Researcher: The target is a Rieske domain-containing protein from Chryseobacterium: MASWEEIKEGEAKVIKHEGESFAVYKEKEGKIHVLKSTCPHVHCEVRWNSAELSWDCPCHGSRFNVNGKMLTGPTVKDLQRIDIEEGE

The starting nanobody, numbered sequentially along its chain, is: QVQLAESGGGLVQPGGSLRLSCSASGGTFNFLSRGWYRQAPGKQRELVASIILYGGGRTNYADSVKGRFTISRDNVEKRVYLEMNNLKPEDTAVYYCNAEGIFGEYWGQGTQVTVSS

The predicted pose of the binder on its target:
């Protein structure tokens, strides 16, 4: 892997690019999941919960799995999945 | 290690055209954007054009090249191009391909473009 690769398998990080914020999770087999990190309820930035493997909104308690699907409200919307350029 | 490689540089007369190409190979990559920068002798490296690889593919250009240069990409071949038209002597520089990945940047070695009579 390239030297700039900081995230280990099973770990996650929020990154910023061009004024947007992304929730990035690297699964055990190396695949990268990229989600919009802004909770659809009141637009708070989600935080990684390593114990539950979830993205949790600190503002009103919405929770999302690694694919962005809503687990717990108050939001009724999923986090948007973002496709980026991948190759090998 | 992921490597970026530029091609298409050369010597051209004022008013001429060139197309630069940039490829990525040699490892796994996750790119958010690709771009072209240039550096003339004694000057700082400057952005020429960039393209976001997610969403709608938003592009950005330096004012000095707007209307003359076009950045594009081939998502199947993982290449990015810079079409340079109506070239001027002030476009003379080394042109570098750039990619911004999730965790850092990559740079090519550069290709010389010379616009001279």
């Amino acid at each position: 892997m390239a030297s700039w690769e900081e995230i280990k398998e099973g770990e996650a990080k929020v990154i910023k690019h061009e004024g947007e914020s992304f929730a990035v999770y690297k699964e055990k087999e190396g695949k990268i999941h990229v989600l919009k990190s802004t909770c659809p309820h009141v637009h708070c930035e989600v935080r990684w919960n390593s114990a539950e493997l979830s993205w949790d909104c600190p503002c009103h308690g919405s929770r999302f799995n690694v694919n962005g699907k809503m687990l717990t409200g108050p939001t009724v919307k999923d986090l948007q999945r973002i496709d980026i350029e991948e190759g090998e | 290690q992921v490597q970026l490689a530029e091609s298409g540089g050369g010597l051209v007369q004022p008013g001429g055209s060139l197309r630069l190409s940039c490829s990525a190979s040699g490892g796994t990559f996750n790119f958010l954007s690709r771009g072209w920068y240039r550096q003339a002798p004694g000057k700082q490296r400057e952005l020429v054009a960039s393209i976001i690889l997610y969403g709608g593919g938003r592009t950005n250009y330096a004012d000095s090249v707007k209307g003359r240069f076009t950045i594009s990409r081939d998502n199947v071949e993982k290449r990015v191009y810079l079409e340079m038209n109506n070239l001027k002597p002030e476009d003379t520089a080394v042109y570098y391909c750039n990619a911004e990945g999730i965790f850092g940047e990559y740079w090519g070695q550069g290709t010389q473009v010379t616009v001279s009579s």

Where do they meet?

Modeller: Binder CDR1 follows the target strand at Glu85 to Gly87, CDR2 reaches target His17, Phe22 and Ile82, and CDR3 covers target Trp4, Ile15 and Val24. These complexes are modelled, and every binding outcome is a prediction, not a measurement. Each step makes substitutions in the template, the best binder so far.

Researcher: Binder Leu32 and Tyr54 touch target His17, the tyrosine with a hydrogen bond; Gly104 grazes target Trp4. Tell me what L32Y+Y54F+G104S does to affinity.

Modeller: It is predicted to lower it sharply. No reliable pose emerges; the missing hydroxyl or crowding at position 32 may be responsible.

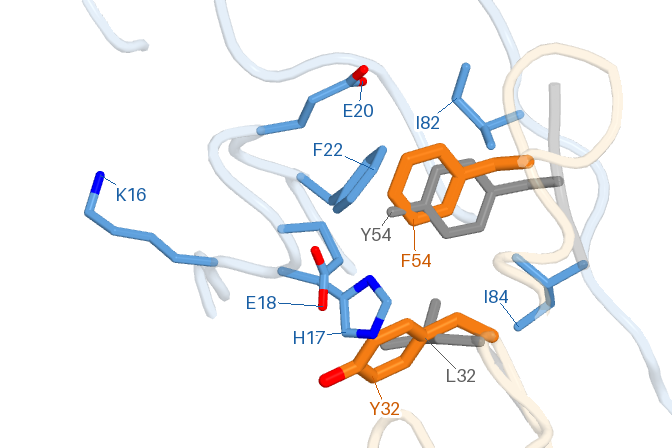
Y54F and L32Y on the earlier pose near target His17 and Phe22, with old side chains gray, new ones orange and target residues blue. In every panel, a dashed line is a polar contact in that particular model; the description keeps to bonds found in a majority of the models.

Researcher: Binder Phe29 lies along target Glu85 to Gly87, and Phe103 against target Trp4, Glu6 and Ile7. Verdict on F29I+F103W?

Modeller: Detrimental, as predicted, with no dependable pose. Branched isoleucine may fit the strand less well than a flat ring.

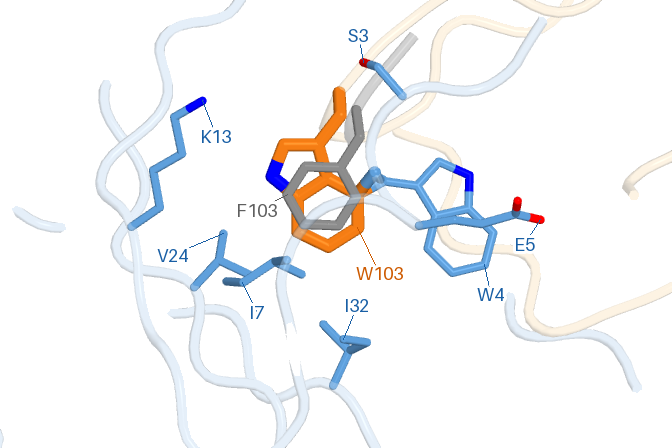
F103W beside target Trp4, Ile7 and Val24.

Researcher: Binder Thr28 skims the target's C-terminus, and Leu53 touches target Glu85. Does T28E+L53V cost us any binding?

Modeller: No, predicted binding improves, making this the template. Glu28 meets target Glu88 despite their like charges, while Val53 adds target Ile84. That hydrophobic contact may explain the gain.

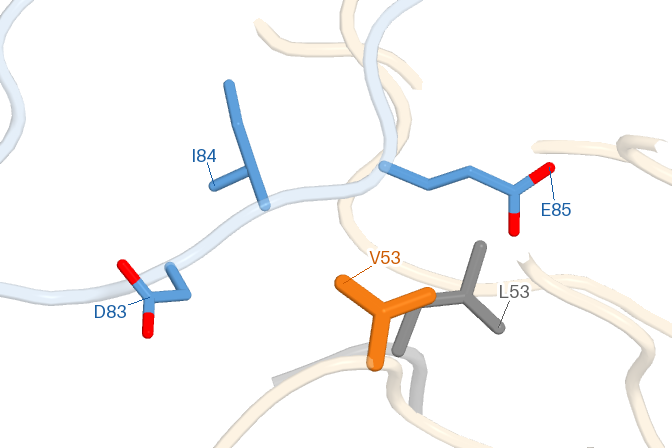
L53V beside target Ile84 and Glu85.

Researcher: Binder Gly55 has no steady partner, Phe103 touches target Trp4 and Ile7, and Gly104 grazes that tryptophan. What does G55Y+F103W+G104S do to affinity?

Modeller: Raises it, by prediction, and all three carry forward. Tyr55 reaches target Glu20 and Ile82. Trp103 contacts target Glu6, Ile7 and Val24 and forms a backbone hydrogen bond with target Trp4; Ser104 stays peripheral. The added aromatics probably bury more surface.

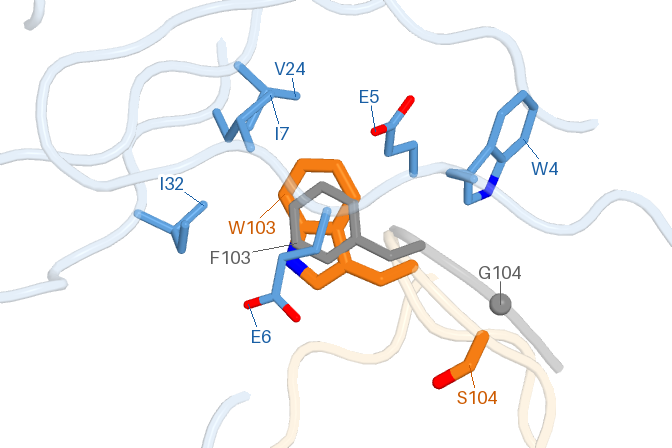
F103W and G104S near target Trp4, Glu6 and Ile7.

Researcher: Binder Glu28 sits near target Glu88, Ser33 brushes target His17, and Tyr55 covers target Glu20 and Ile82. Verdict on E28T+S33A+Y55S?

Modeller: Predicted neutral, so the template stays. Thr28 hydrogen-bonds to target Glu88, perhaps offsetting the loss of Tyr55's packing and Trp103's backbone bond.

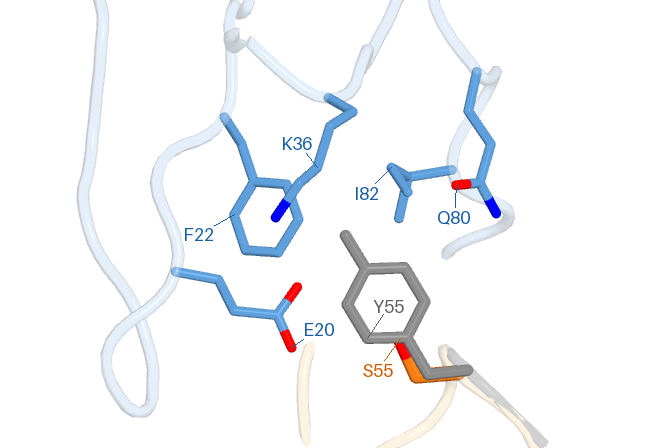
Y55S near target Glu20 and Ile82.

Researcher: Binder Arg34 forms a salt bridge with target Glu85, and Ile102 touches target Ile15 and Ile84. Does R34Y+I102T cost us anything?

Modeller: Yes, predicted binding weakens. Tyr34 touches Glu85 without pairing its charge, and polar Thr102 keeps only Ile15. Either loss could matter.

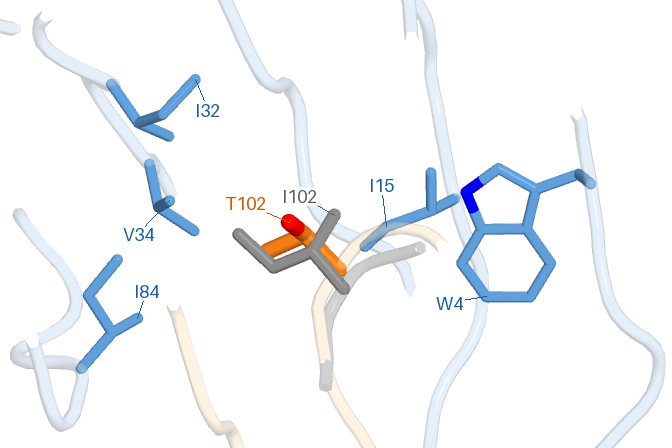
I102T near target Ile15 and Ile84.

Researcher: Binder Phe31 pairs backbones with target Glu85, while Tyr54 and Glu100 hydrogen-bond to target His17. Tell me what F31P+Y54L+E100R does to affinity.

Modeller: Computed affinity falls steeply. The pose shifts, with Leu54 against target Phe22 and its neighbours and Arg100 against target Trp4 and His17. All those hydrogen bonds disappear, a likely cause; proline has no backbone NH to donate.

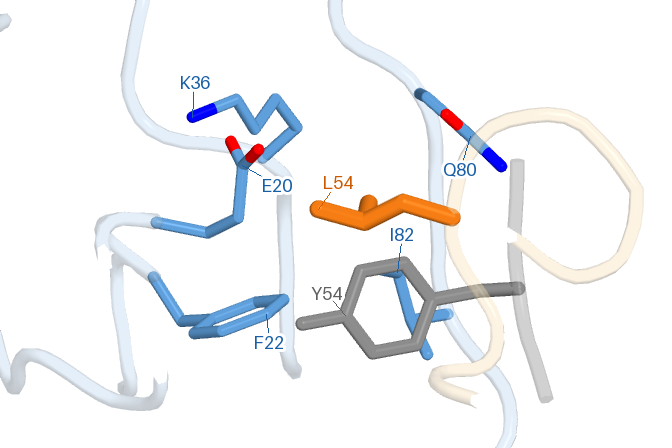
Y54L near target Glu20, Phe22 and Ile82, with the old binder laid onto the new pose.

Researcher: Binder Val53 touches target Ile84, Tyr55 target Glu20 and Ile82, and Trp103 the patch around target Ile7. Verdict on V53L+Y55L+W103L?

Modeller: Strongly detrimental in the prediction, leaving the pose uncertain. Leucines may cover too little of the surface the rings occupied.

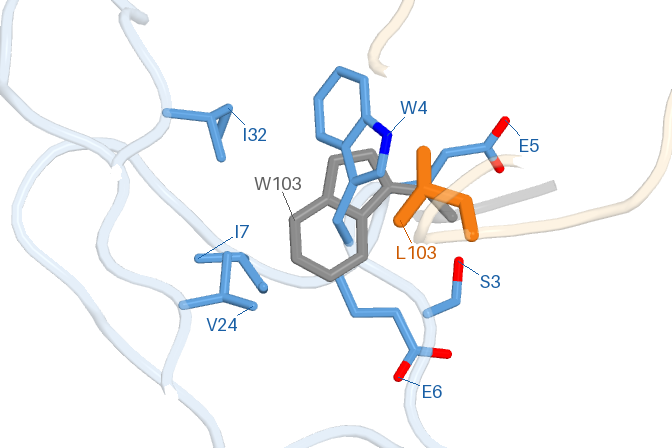
W103L near target Trp4, Ile7 and Val24.

Researcher: Binder Phe29 lines the strand, bonding to target Gly87 through its backbone; Tyr55 meets target Glu20 and Ile82. Does F29E+Y55W cost us binding?

Modeller: Yes, a large loss is predicted. Trp55 adds target Phe22 and Lys36, but Glu29 loses the packing and backbone bond. The acidic strand probably repels another carboxylate.

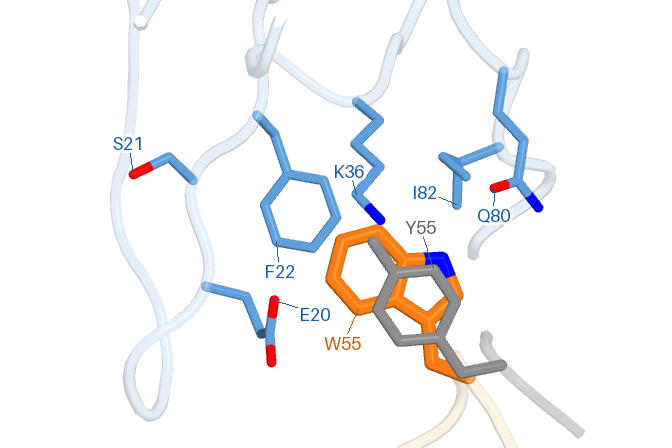
Y55W near target Glu20, Phe22, Lys36 and Ile82.

Researcher: Binder Asn30 and Val53 rest on target Ile84, and Tyr55 on target Glu20 and Ile82. What does N30S+V53L+Y55G do to affinity?

Modeller: Lowers it, as modelled. Ser30 makes only glancing contacts, Leu53 moves to target Glu85, and Gly55 has no steady partner. Thinner cover over the target isoleucines may be why.

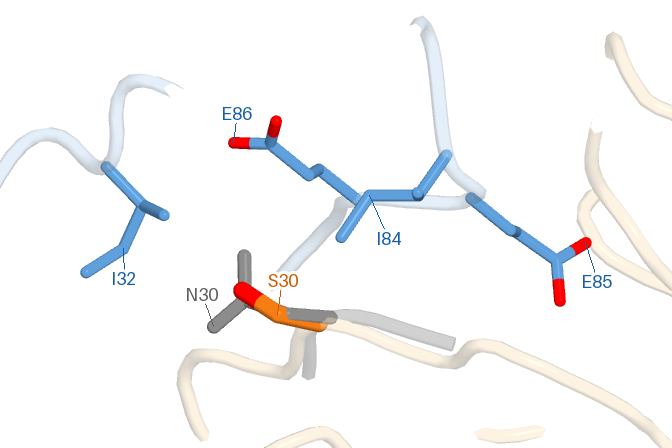
N30S near target Ile32, Ile84 and Glu86.

Researcher: Binder Tyr54 hydrogen-bonds to target His17's backbone and side chain; Glu105 hardly reaches target Met1. Verdict on Y54N+E105G?

Modeller: Predicted to be very detrimental, with no trustworthy pose. Asparagine is probably too short to replace tyrosine's bonds and packing, though glycine could also loosen CDR3.

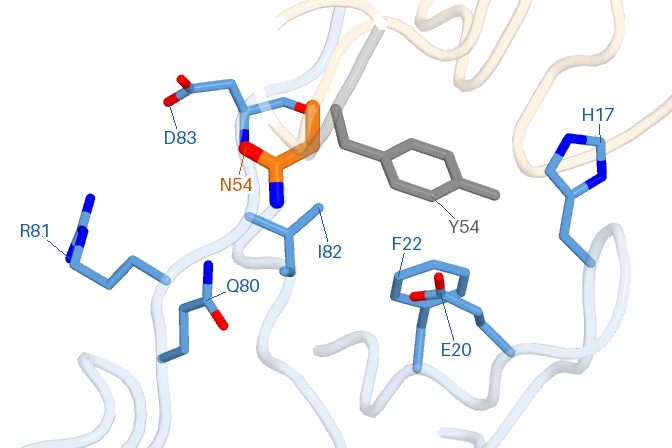
Y54N near target His17, Phe22 and Ile82.

Researcher: Binder Phe29 follows target Glu85 to Gly87, Asn30 touches target Ile84, and Leu32 target His17. Does F29H+N30G+L32T cost us anything?

Modeller: Yes, expected binding drops greatly, and the binder cannot be placed reliably. A more flexible, less hydrophobic CDR1 may hold the strand poorly.

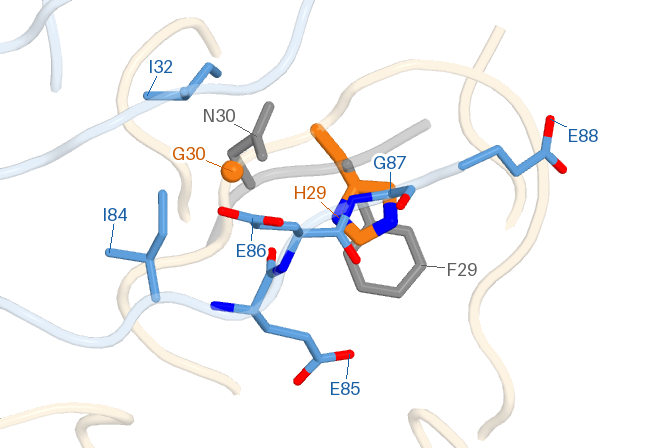
F29H and N30G along target Ile84 to Glu88.

Researcher: Binder Phe31 lies against target Glu85, and Leu32 against target His17. Tell me what F31H+L32A does to affinity.

Modeller: Predicted affinity plunges. Without a credible pose, lost hydrophobic packing is only a guess at the cause.

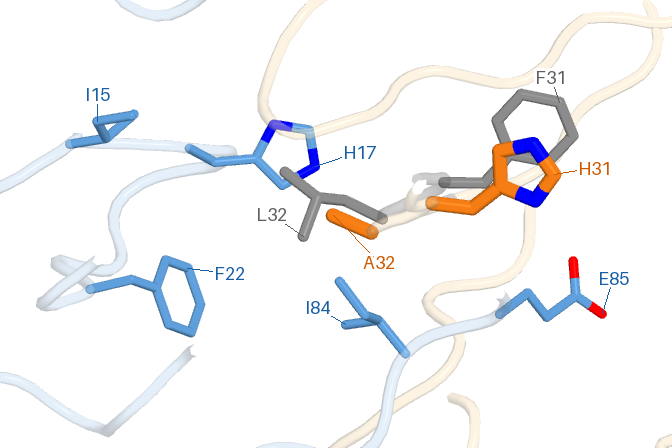
F31H and L32A near target His17 and Glu85.

Researcher: Binder Ile52 skims target His17 and Glu18, while Ile102 touches target Ile15 and Ile84. Verdict on I52V+I102L?

Modeller: Beneficial, by prediction, and this becomes the template. Val52 stays marginal, and Leu102 trades target Ile15 for Val24. Binder Ser33 and Trp103 gain hydrogen bonds to target His17 and Glu6, respectively. Leucine's shape may suit this hydrophobic patch better.

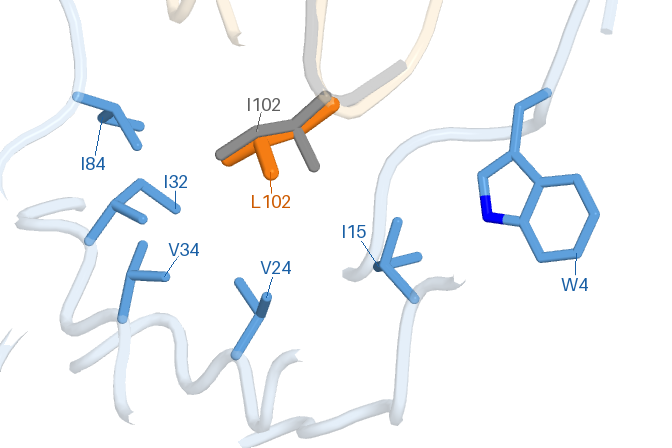
I102L among target Ile15, Val24 and Ile84.

Researcher: Binder Arg34 pairs with target Glu85, and Val52 brushes target His17 and Glu18. Does R34L+V52H cost us binding?

Modeller: Yes, the predicted cost is heavy. His52 hydrogen-bonds to Glu18, but that apparently cannot replace the lost salt bridge.

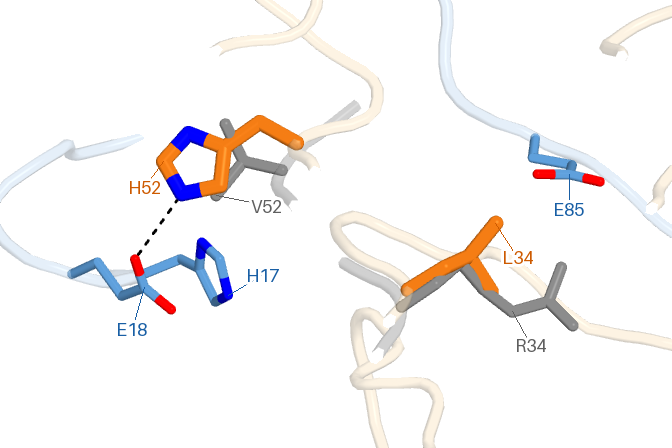
V52H and R34L near target His17, Glu18 and Glu85.

Researcher: The template keeps that bridge, and its Arg58 grazes target Glu18. What does R34K+R58K do to affinity?

Modeller: Lowers it greatly, as computed. The pose shifts, neither lysine holds a contact, and binder Arg73 also loses its bridge to target Glu85. Charge alone seems insufficient without arginine's reach and forked tip.

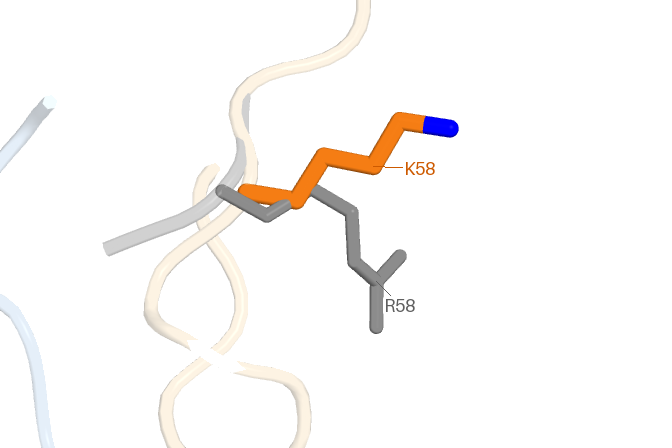
R58K with the old binder laid onto the new pose and no target residue close enough to draw.

Researcher: Binder Tyr55 now covers target Glu20, Phe22, Lys36 and Ile82, and Leu102 target Val24 and Ile84. Verdict on Y55L+L102P?

Modeller: Detrimental in the prediction. Leu55 keeps only Glu20 and Ile82, and Pro102 merely skims its patch, so both probably bury less surface.

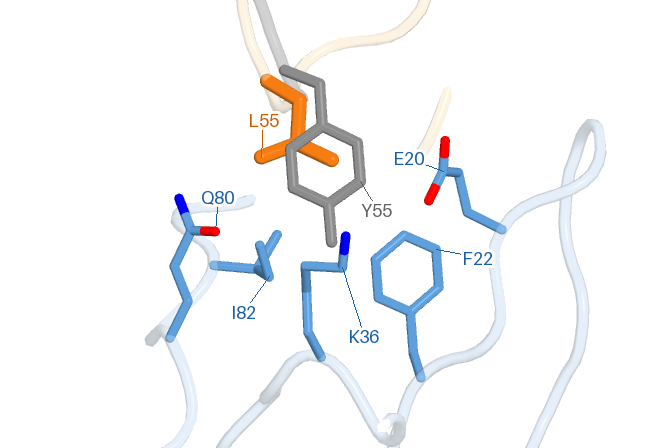
Y55L near target Glu20, Phe22, Lys36 and Ile82.

Researcher: Which design comes out best?

Modeller: The template carrying T28E+I52V+L53V+G55Y+I102L+F103W+G104S, which has a confidently modelled interface and far better predicted binding than the start: QVQLAESGGGLVQPGGSLRLSCSASGGEFNFLSRGWYRQAPGKQRELVASIVVYYGGRTNYADSVKGRFTISRDNVEKRVYLEMNNLKPEDTAVYYCNAEGLWSEYWGQGTQVTVSS

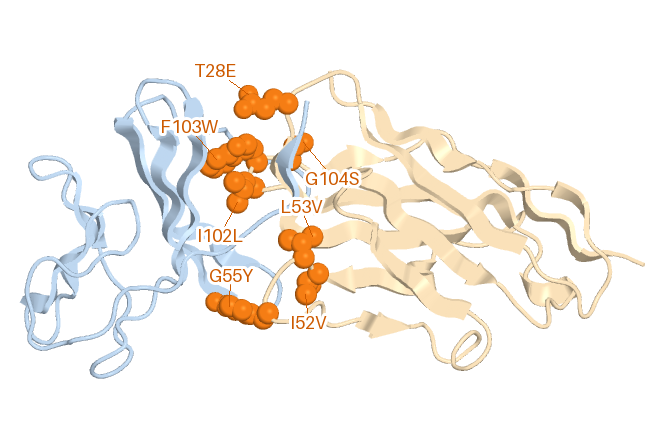
The final complex, with the target pale blue, the binder pale orange and side chains that differ from the start as orange spheres.

Researcher: What does this target want from a binder?

Modeller: The predictions favor a CDR1 that pairs backbones with the target's acidic Glu85 to Gly87 strand, with phenylalanines at binder positions 29 and 31 and arginines at 34 and 73 bridging to Glu85. Around target His17, they favor binder Leu32 for packing and Tyr54 for both packing and hydrogen bonds, supported by Ser33 and Glu100.

The target's hydrophobic surface suits binder Val53, Leu102 and Trp103. Tyr55 extends the cover, although serine there is tolerated in one combination.

They disfavor acid at binder position 29, proline at 31 or 102, polar threonine at 102, and replacing Tyr54 or Arg34, even conservatively. Because the substitutions all come in groups, each single-position preference remains an inference.